# Designing a nanobody against an RNA recognition motif protein

A proline flanked by two phenylalanines marks a helical site on the target, an RNA recognition motif domain-containing protein from Puia. All structures and binding outcomes here are predictions, not measurements.

Target sequence: MQIRIGNLNVMTTQKQLAELFFPFGKVTSSKIESSDPKGRSRRIGFIEMNNLCGKEAIRKLHLLLFMNSYIEVDEVFS

Starting nanobody, the binder: QVQLQESGGGLVQAGGSLTLSCAVSGLTLSDYSMGWFRQAPGKEREFVAAIHRSFGITYYTDSVKGRFTISRDNAKNTVFLQMNSLKPEDTAVYYCAALNFDRGYSYYDPESAAYWGQGTQVTVSS

Structure prediction before any mutation:
């Protein structure tokens, strides 16, 4: 499944985002969206992991205080 | 040689409190997420609490949430479990664990433990 993380701290890196999700299972992708033109964080990230692990991660992490920001964690449906 | 040594177990009356300690040697505590598991007689070892290595985020099983607090002191290489409002169903052997989530196991799975302590008995009488 793909997971969208909103309201990330502007300083949150792809590595830190992946580490936040590691306790739930294997993370196959971690990305932070960057703004144009400076490549600054858009405060949005994406995680890929299996469905069972991802659902538990969403349940635990949604509205969690992470790096002084209450993050929004949702499943991405295609 | 990695060694995890629990202490602070004992007999306590229901409603009482205990603090468990886990002294760690042979590894750098900040490199591992740390956890507590427990095993009651005739039951499987079950997850109690964990603390994330990098962010201090804590995880608890539902039955202990609000009563137990995991913490750590990296300078002392020690992990703690503060147990308040103890109930007879909290009676178990409590195990400290060093967790490695890079292996694809979740924080509540005993397979996530790279290292285990020897256990400390907690007995809660009614």
């Amino acid at each position: 499944m793909q997971i969208r993380i909103g309201n990330l701290n502007v300083m949150t890196t792809q590595k830190q985002l992946a580490e936040l999700f590691f306790p739930f299972g294997k993370v196959t992708s971690s990305k932070i969206e960057s703004s144009d033109p400076k490549g600054r964080s858009r405060r949005i990230g994406f995680i890929e992991m299996n469905n069972l692990c991802g659902k538990e991660a969403i349940r635990k992490l949604h509205l969690l205080l992470f790096m002084n920001s209450y993050i929004e964690v949702d499943e991405v449906f295609s | 040689q990695v060694q995890l040594q629990e202490s602070g177990g004992g007999l306590v009356q229901a409603g009482g409190s205990l603090t468990l300690s886990c002294a760690v040697s042979g590894l750098t505590l900040s490199d591992y997420s740390m956890g507590w598991f427990r095993q009651a007689p005739g039951k499987e070892r079950e997850f109690v609490a964990a603390i994330h290595r990098s962010f201090g985020i804590t995880y608890y099983t539902d039955s202990v949430k609000g009563r137990f607090t995991i913490s750590r002191d990296n300078a002392k290489n020690t992990v703690f479990l503060q147990m308040n409002s103890l109930k007879p169903e909290d009676t178990a052997v409590y195990y400290c664990a060093a967790l490695n989530f890079d292996r694809g196991y979740s924080y509540y799975d005993p397979e996530s433990a790279a290292y285990w302590g020897q256990g400390t008995q907690v007995t809660v009488s009614s």

Residues are numbered sequentially along each chain, not by an antibody scheme. Each variant is built on the running best and compared with it.

## Y59Q

The binder's Tyr59, in CDR2, rests against the target's Pro23 and Phe24. What happens with glutamine here?

Predicted binding is weaker, and the complex cannot be modelled reliably. In this setting, an amide probably replaces the ring's nonpolar contact poorly.

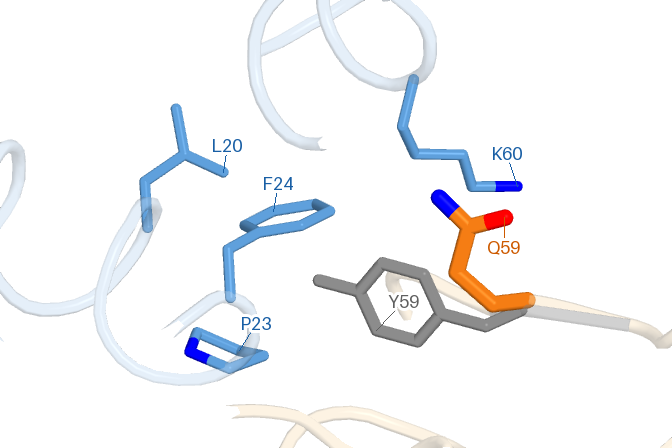
Y59Q overlaid on the earlier pose near target Pro23 and Phe24, with the old side chain gray, the new orange and target residues blue. The close-ups each come from a single predicted structure, whose polar contacts are dashed; the text counts only contacts that most of the models share.

## T58E

The binder's Thr58, in CDR2, has no lasting contact with the target. Does a negative charge matter here?

Predicted binding is essentially unchanged. Glu58 finds no partner either, and threonine stays.

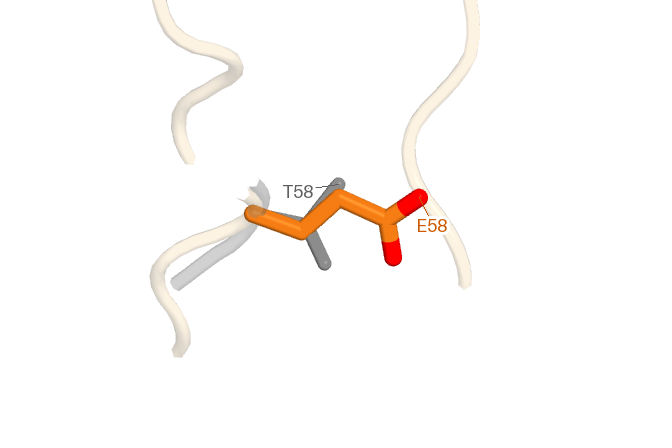
T58E, with no target residue near enough to draw.

## Y105G + Y107R + Y108F

In the binder's CDR3, Tyr105 grazes the target's Phe22 and Pro23, while Tyr108 makes no stable contact. Tyr107 lies against target Pro23 and Phe24, hydrogen-bonding to Glu56 and, backbone to backbone, to Pro23. How does replacing all three tyrosines fare?

The combination is computed to be unfavorable, and its placement is uncertain. Losing the Tyr107 ring is a plausible cause, though not an isolated one.

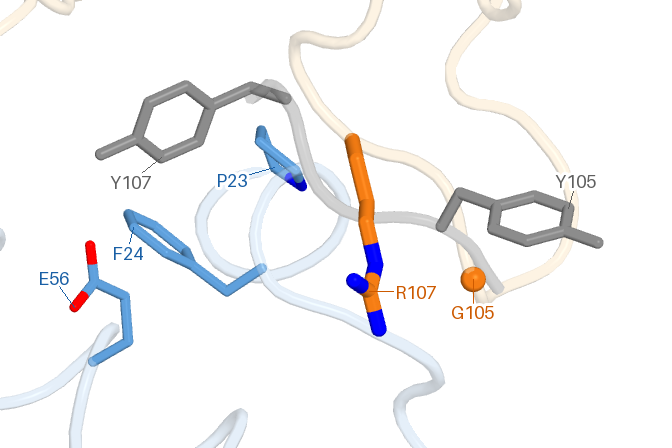
Y107R and Y105G near target Pro23, Phe24 and Glu56.

## F101M

The binder's Phe101, in CDR3, sits against the target's Phe22 and Pro23. Can methionine do the same job?

This variant is expected to be a weaker binder, with no dependable structure. A flexible chain probably covers the two target rings less well than a flat, nonpolar ring does.

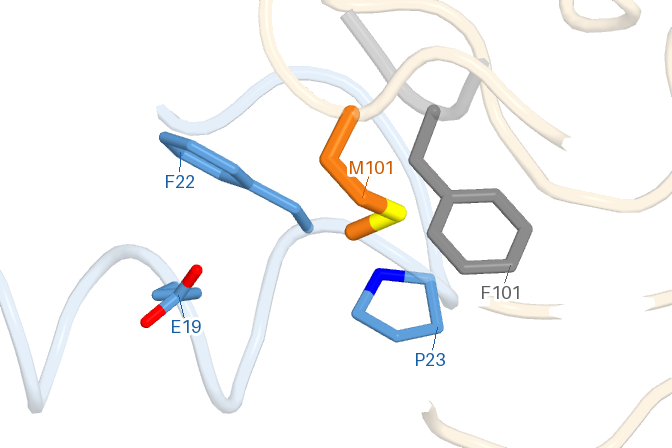
F101M near target Glu19, Phe22 and Pro23.

## H52W

The binder's His52, in CDR2, touches the target's Glu19 and Pro23 and hydrogen-bonds to the Glu19 backbone. What does a larger ring do?

It is predicted to stabilize the complex, and H52W enters the running best. Trp52 contacts target Pro23 and Phe24 and hydrogen-bonds to the Leu20 backbone. Binder Tyr59 leaves Pro23 but bonds to the target's Lys60 backbone, and binder Ser106 bonds to the Phe24 backbone. The indole likely suits this patch by offering more nonpolar surface while keeping a hydrogen-bond donor.

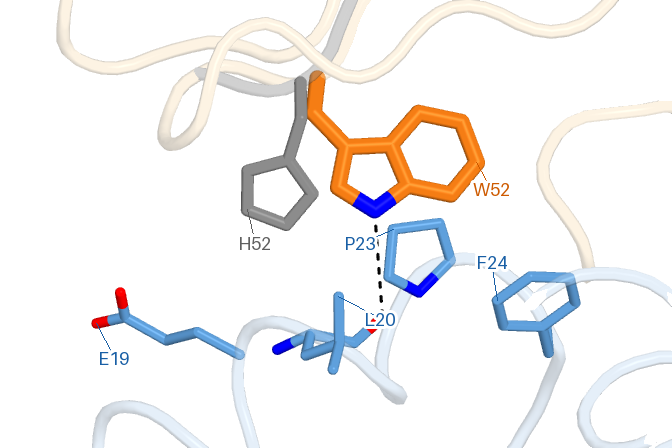
H52W near target Glu19, Leu20, Pro23 and Phe24.

## S106Y

The binder's Ser106, in CDR3, touches the target's Phe24 and hydrogen-bonds to its backbone. How does tyrosine compare?

Predicted binding is much weaker, and no reliable arrangement emerges. The position may have room only for a small side chain.

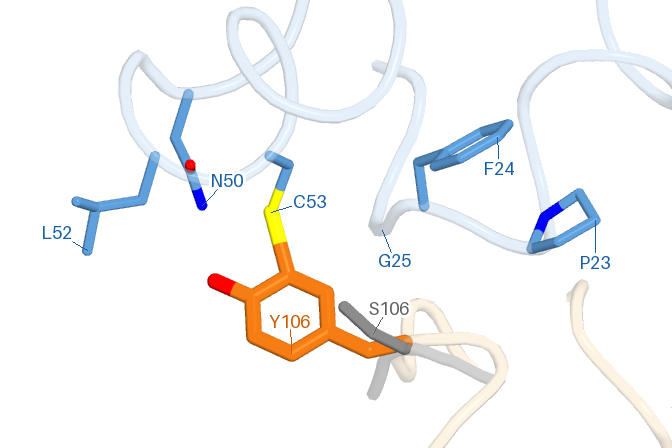
S106Y near target Pro23, Phe24 and Gly25.

## Y107E

The binder's Tyr107 now lies against the target's Pro23 and Phe24 and retains its backbone bond to Pro23. What follows from placing glutamate here?

The substitution is expected to reduce affinity sharply, leaving the binding mode unresolved. Removing the ring likely costs nonpolar contact, and the carboxylate may also repel the target's Glu56.

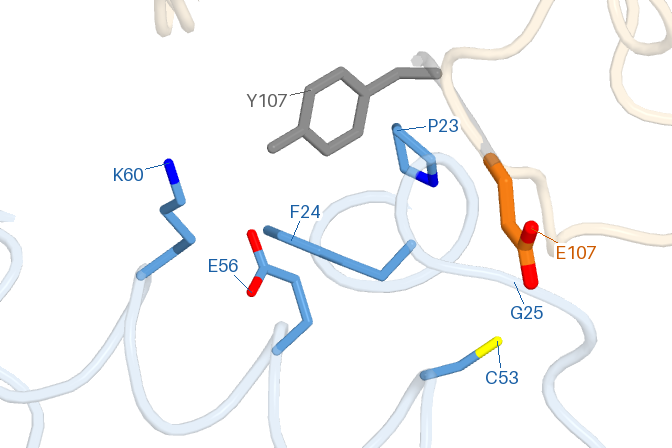
Y107E overlaid on the earlier pose near target Pro23, Phe24 and Glu56.

## R53E + F101L + G104L

The binder's Arg53, in CDR2, forms a salt bridge with the target's Glu19. Binder Phe101 contacts target Phe22 and Pro23, and binder Gly104 brushes target Gly25 and Lys26. What do a charge reversal and two leucines bring?

Together they are computed to be strongly unfavorable, with no trustworthy model of the complex. Repulsion from target Glu19, the lost ring or crowding at binder position 104 could each contribute.

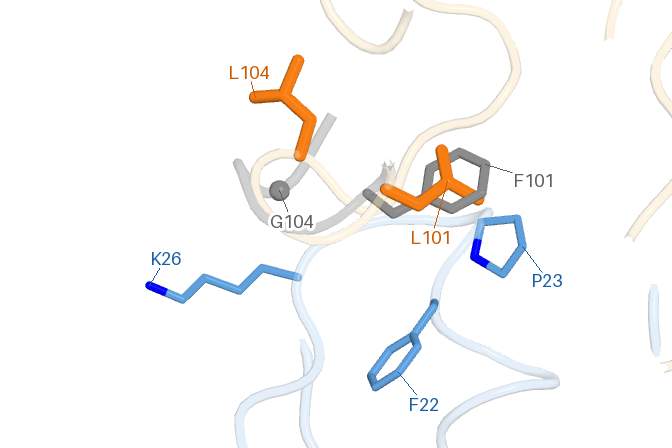
F101L and G104L overlaid on the earlier pose near target Phe22, Pro23 and Lys26.

## F55L + Y59S + Y107K

The binder's Phe55, in CDR2, meets the target's Gln16, Glu19 and Phe66. Binder Tyr59 touches target Phe24 and Lys60, and binder Tyr107 covers Pro23 and Phe24. How do non-aromatic replacements perform?

They are predicted to destabilize the complex greatly, and the docking is uncertain. Three rings leave the interface at once, so their contributions cannot be separated.

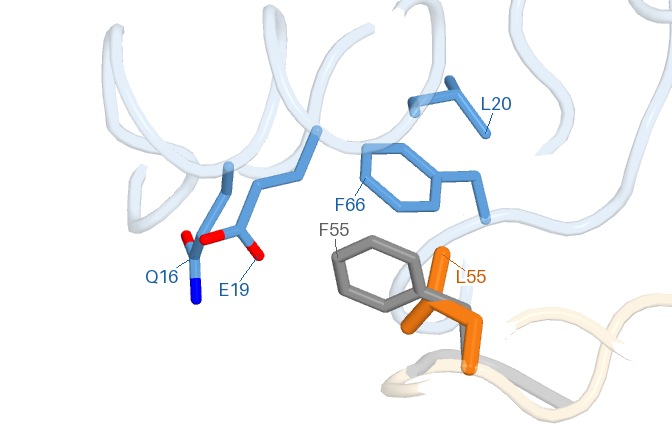
F55L overlaid on the earlier pose near target Gln16, Glu19, Leu20 and Phe66.

## F55E + F101I + Y107L

The binder's Phe55 borders the target's Gln16, Glu19 and Phe66, while binder Phe101 and Tyr107 share target Pro23. What is the effect of one acidic and two aliphatic side chains?

A much weaker binder is expected, without a well-defined complex. Branched chains may fit less well than rings, and Glu55 may repel the target's Glu19.

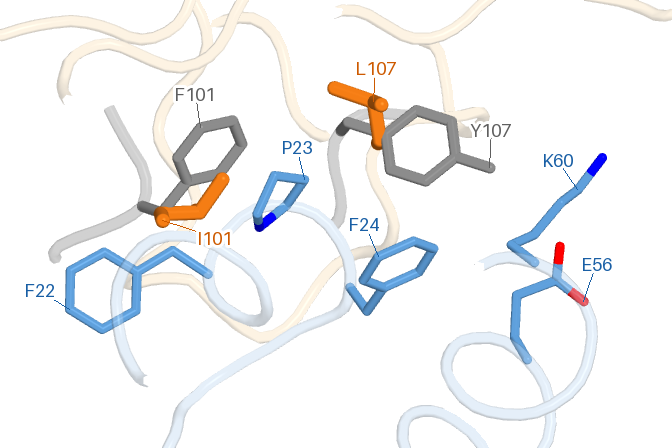
Y107L and F101I near target Phe22, Pro23 and Phe24.

## I57F

The binder's Ile57, in CDR2, contacts the target's Leu64 on a strand. Does phenylalanine suit this spot?

Predicted binding is far weaker, and the nanobody has no clear placement. Both side chains are hydrophobic, so size or shape is the likely problem.

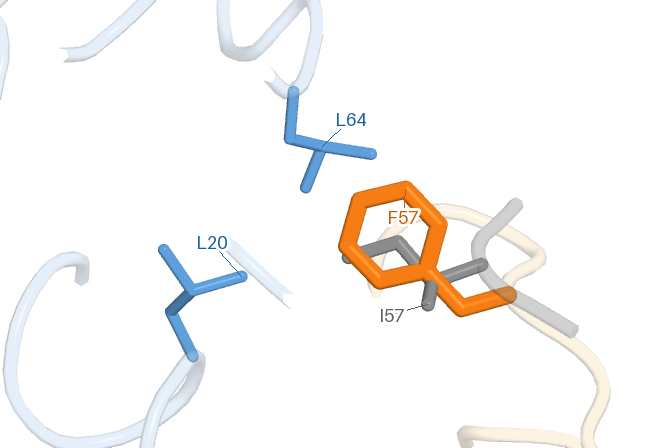
I57F near target Leu20 and Leu64.

## Y108H

The binder's Tyr108 has no persistent target contact. Does histidine make a difference?

It is expected to enhance affinity, and the running best adopts it. His108 hydrogen-bonds to the target's Glu56. Binder Tyr107 also bonds to target Glu56 and Lys60, and binder Arg53 adds contact with Glu19, though binder Ser106 loses its backbone-directed bond. The shorter ring probably places a donor where the carboxylate can reach it.

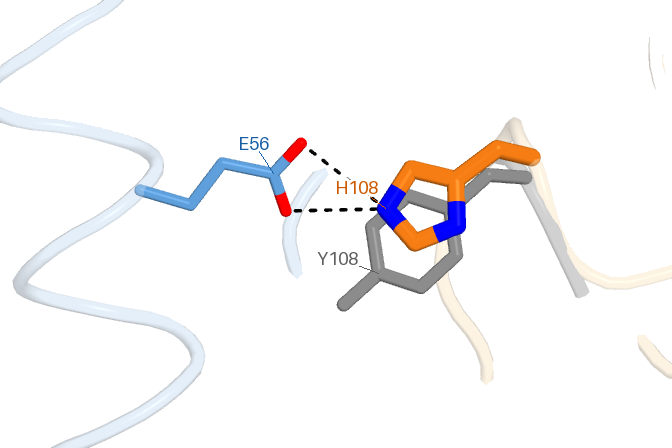
Y108H beside target Glu56.

## F55L + Y59W + G104K

The binder's Phe55 touches the target's Gln16, Glu19 and Phe66. Binder Tyr59 contacts target Phe24 and Lys60, bonding to the latter's backbone, and binder Gly104 skims target Gly25 and Lys26. How does redistributing bulk among them work out?

This set is computed to be highly unfavorable and yields no credible binding geometry. Lys104 may repel the target's Lys26, but either other substitution could be responsible.

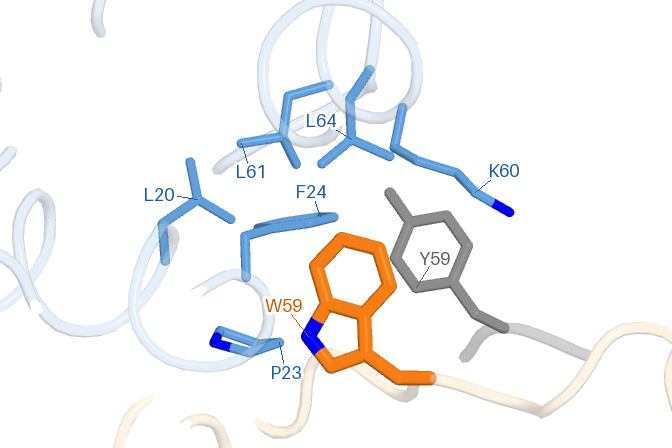
Y59W near target Phe24, Lys60 and Leu64.

## S33Y + R53K + Y59Q

The binder's Ser33, in CDR1, makes no regular contact. Binder Arg53 pairs with the target's Glu19, and binder Tyr59 meets target Phe24 and Lys60. What results from changing these together?

Predicted binding is much stronger, and all three substitutions join the running best. Tyr33 rests on target Pro23 and hydrogen-bonds to the Glu19 backbone, Lys53 keeps the salt bridge, and Gln59 touches only Lys60. Binder Trp52 and Ile57 gain contact with target Leu20. Binder Phe55 trades Glu19 for Met67, and binder Tyr107 loses its Lys60 bond.

Y59Q alone was computed to be unfavorable in the starting design, so context appears to matter. Trp52 and Tyr33 may now cover the surface that Tyr59 once did, but no single substitution can take the credit.

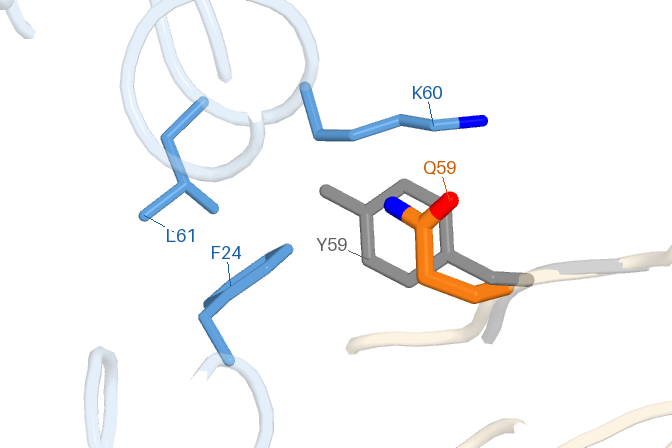
Y59Q near target Phe24, Lys60 and Leu61.

## F101H

The binder's Phe101 still spans the target's Phe22 and Pro23. Can a polar ring take its place?

Histidine is predicted to destabilize the complex considerably. It keeps contact with target Phe22 but loses Pro23, while binder Ile57 leaves target Leu20 and binder Ser106 leaves Phe24. Together with F101M, this suggests the position needs both ring shape and nonpolar character.

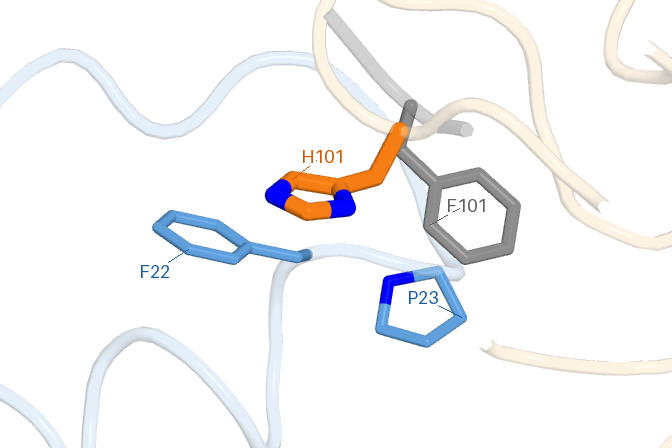
F101H near target Phe22 and Pro23.

## I57T + S106N + Y107R

The binder's Ile57 touches the target's Leu20, Leu64 and Phe66. Binder Ser106 meets target Phe24, and binder Tyr107 contacts Pro23, Phe24 and Glu56. How do more polar side chains fare?

They are expected to reduce affinity greatly, and the complex is poorly defined. Lost hydrophobic contact is a likely cause, though the substitutions cannot be judged separately.

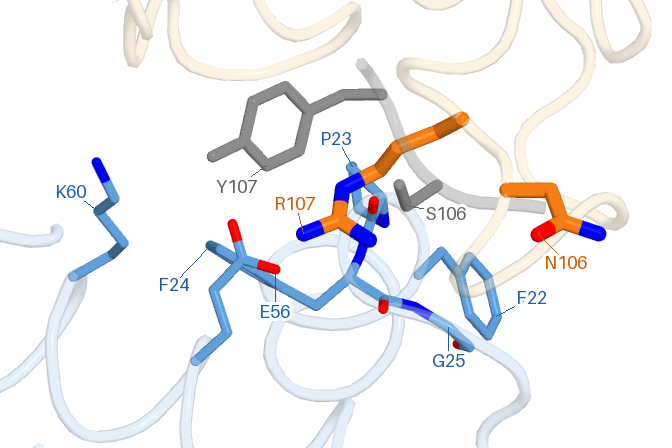
Y107R and S106N overlaid on the earlier pose near target Pro23, Phe24 and Glu56.

## What this target wants from a binder

The best design carries S33Y + H52W + R53K + Y59Q + Y108H. Its interface is modelled with confidence, and its predicted binding is much stronger than the starting nanobody's.

Final sequence: QVQLQESGGGLVQAGGSLTLSCAVSGLTLSDYYMGWFRQAPGKEREFVAAIWKSFGITQYTDSVKGRFTISRDNAKNTVFLQMNSLKPEDTAVYYCAALNFDRGYSYHDPESAAYWGQGTQVTVSS

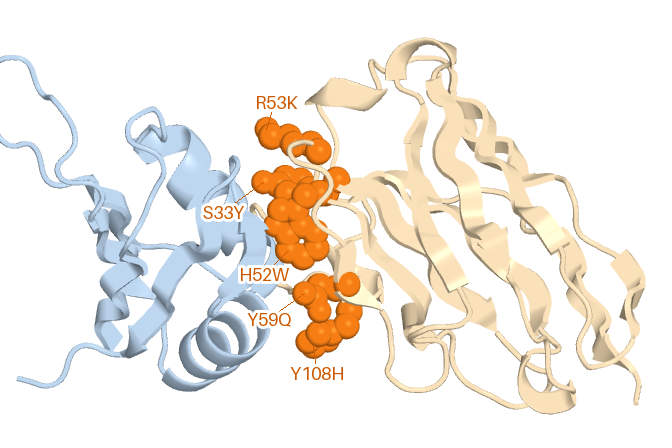
The final complex, with the target pale blue, the binder pale orange and side chains that differ from the start as orange spheres.

The predictions favor surrounding the target's Pro23 and its flanking phenylalanines with aromatic rings: binder Tyr33, Trp52, Phe101 and Tyr107. Three of these also hydrogen-bond to the target's backbone. Nearby, binder Phe55 and the branched Ile57 cover nonpolar surface around target Leu64 and Phe66.

At the polar edges, the favored designs place a positive charge at binder position 53 for target Glu19 and histidine at 108 for target Glu56. Binder position 106 appears to need a small residue, 58 tolerates glutamate, and glutamine at 59 is supported only alongside the other retained substitutions.

The predictions argue against replacing binder Phe101 or Tyr107, adding aromatic bulk at 57 or 106 and, less certainly, facing the target's glutamates with acidic side chains.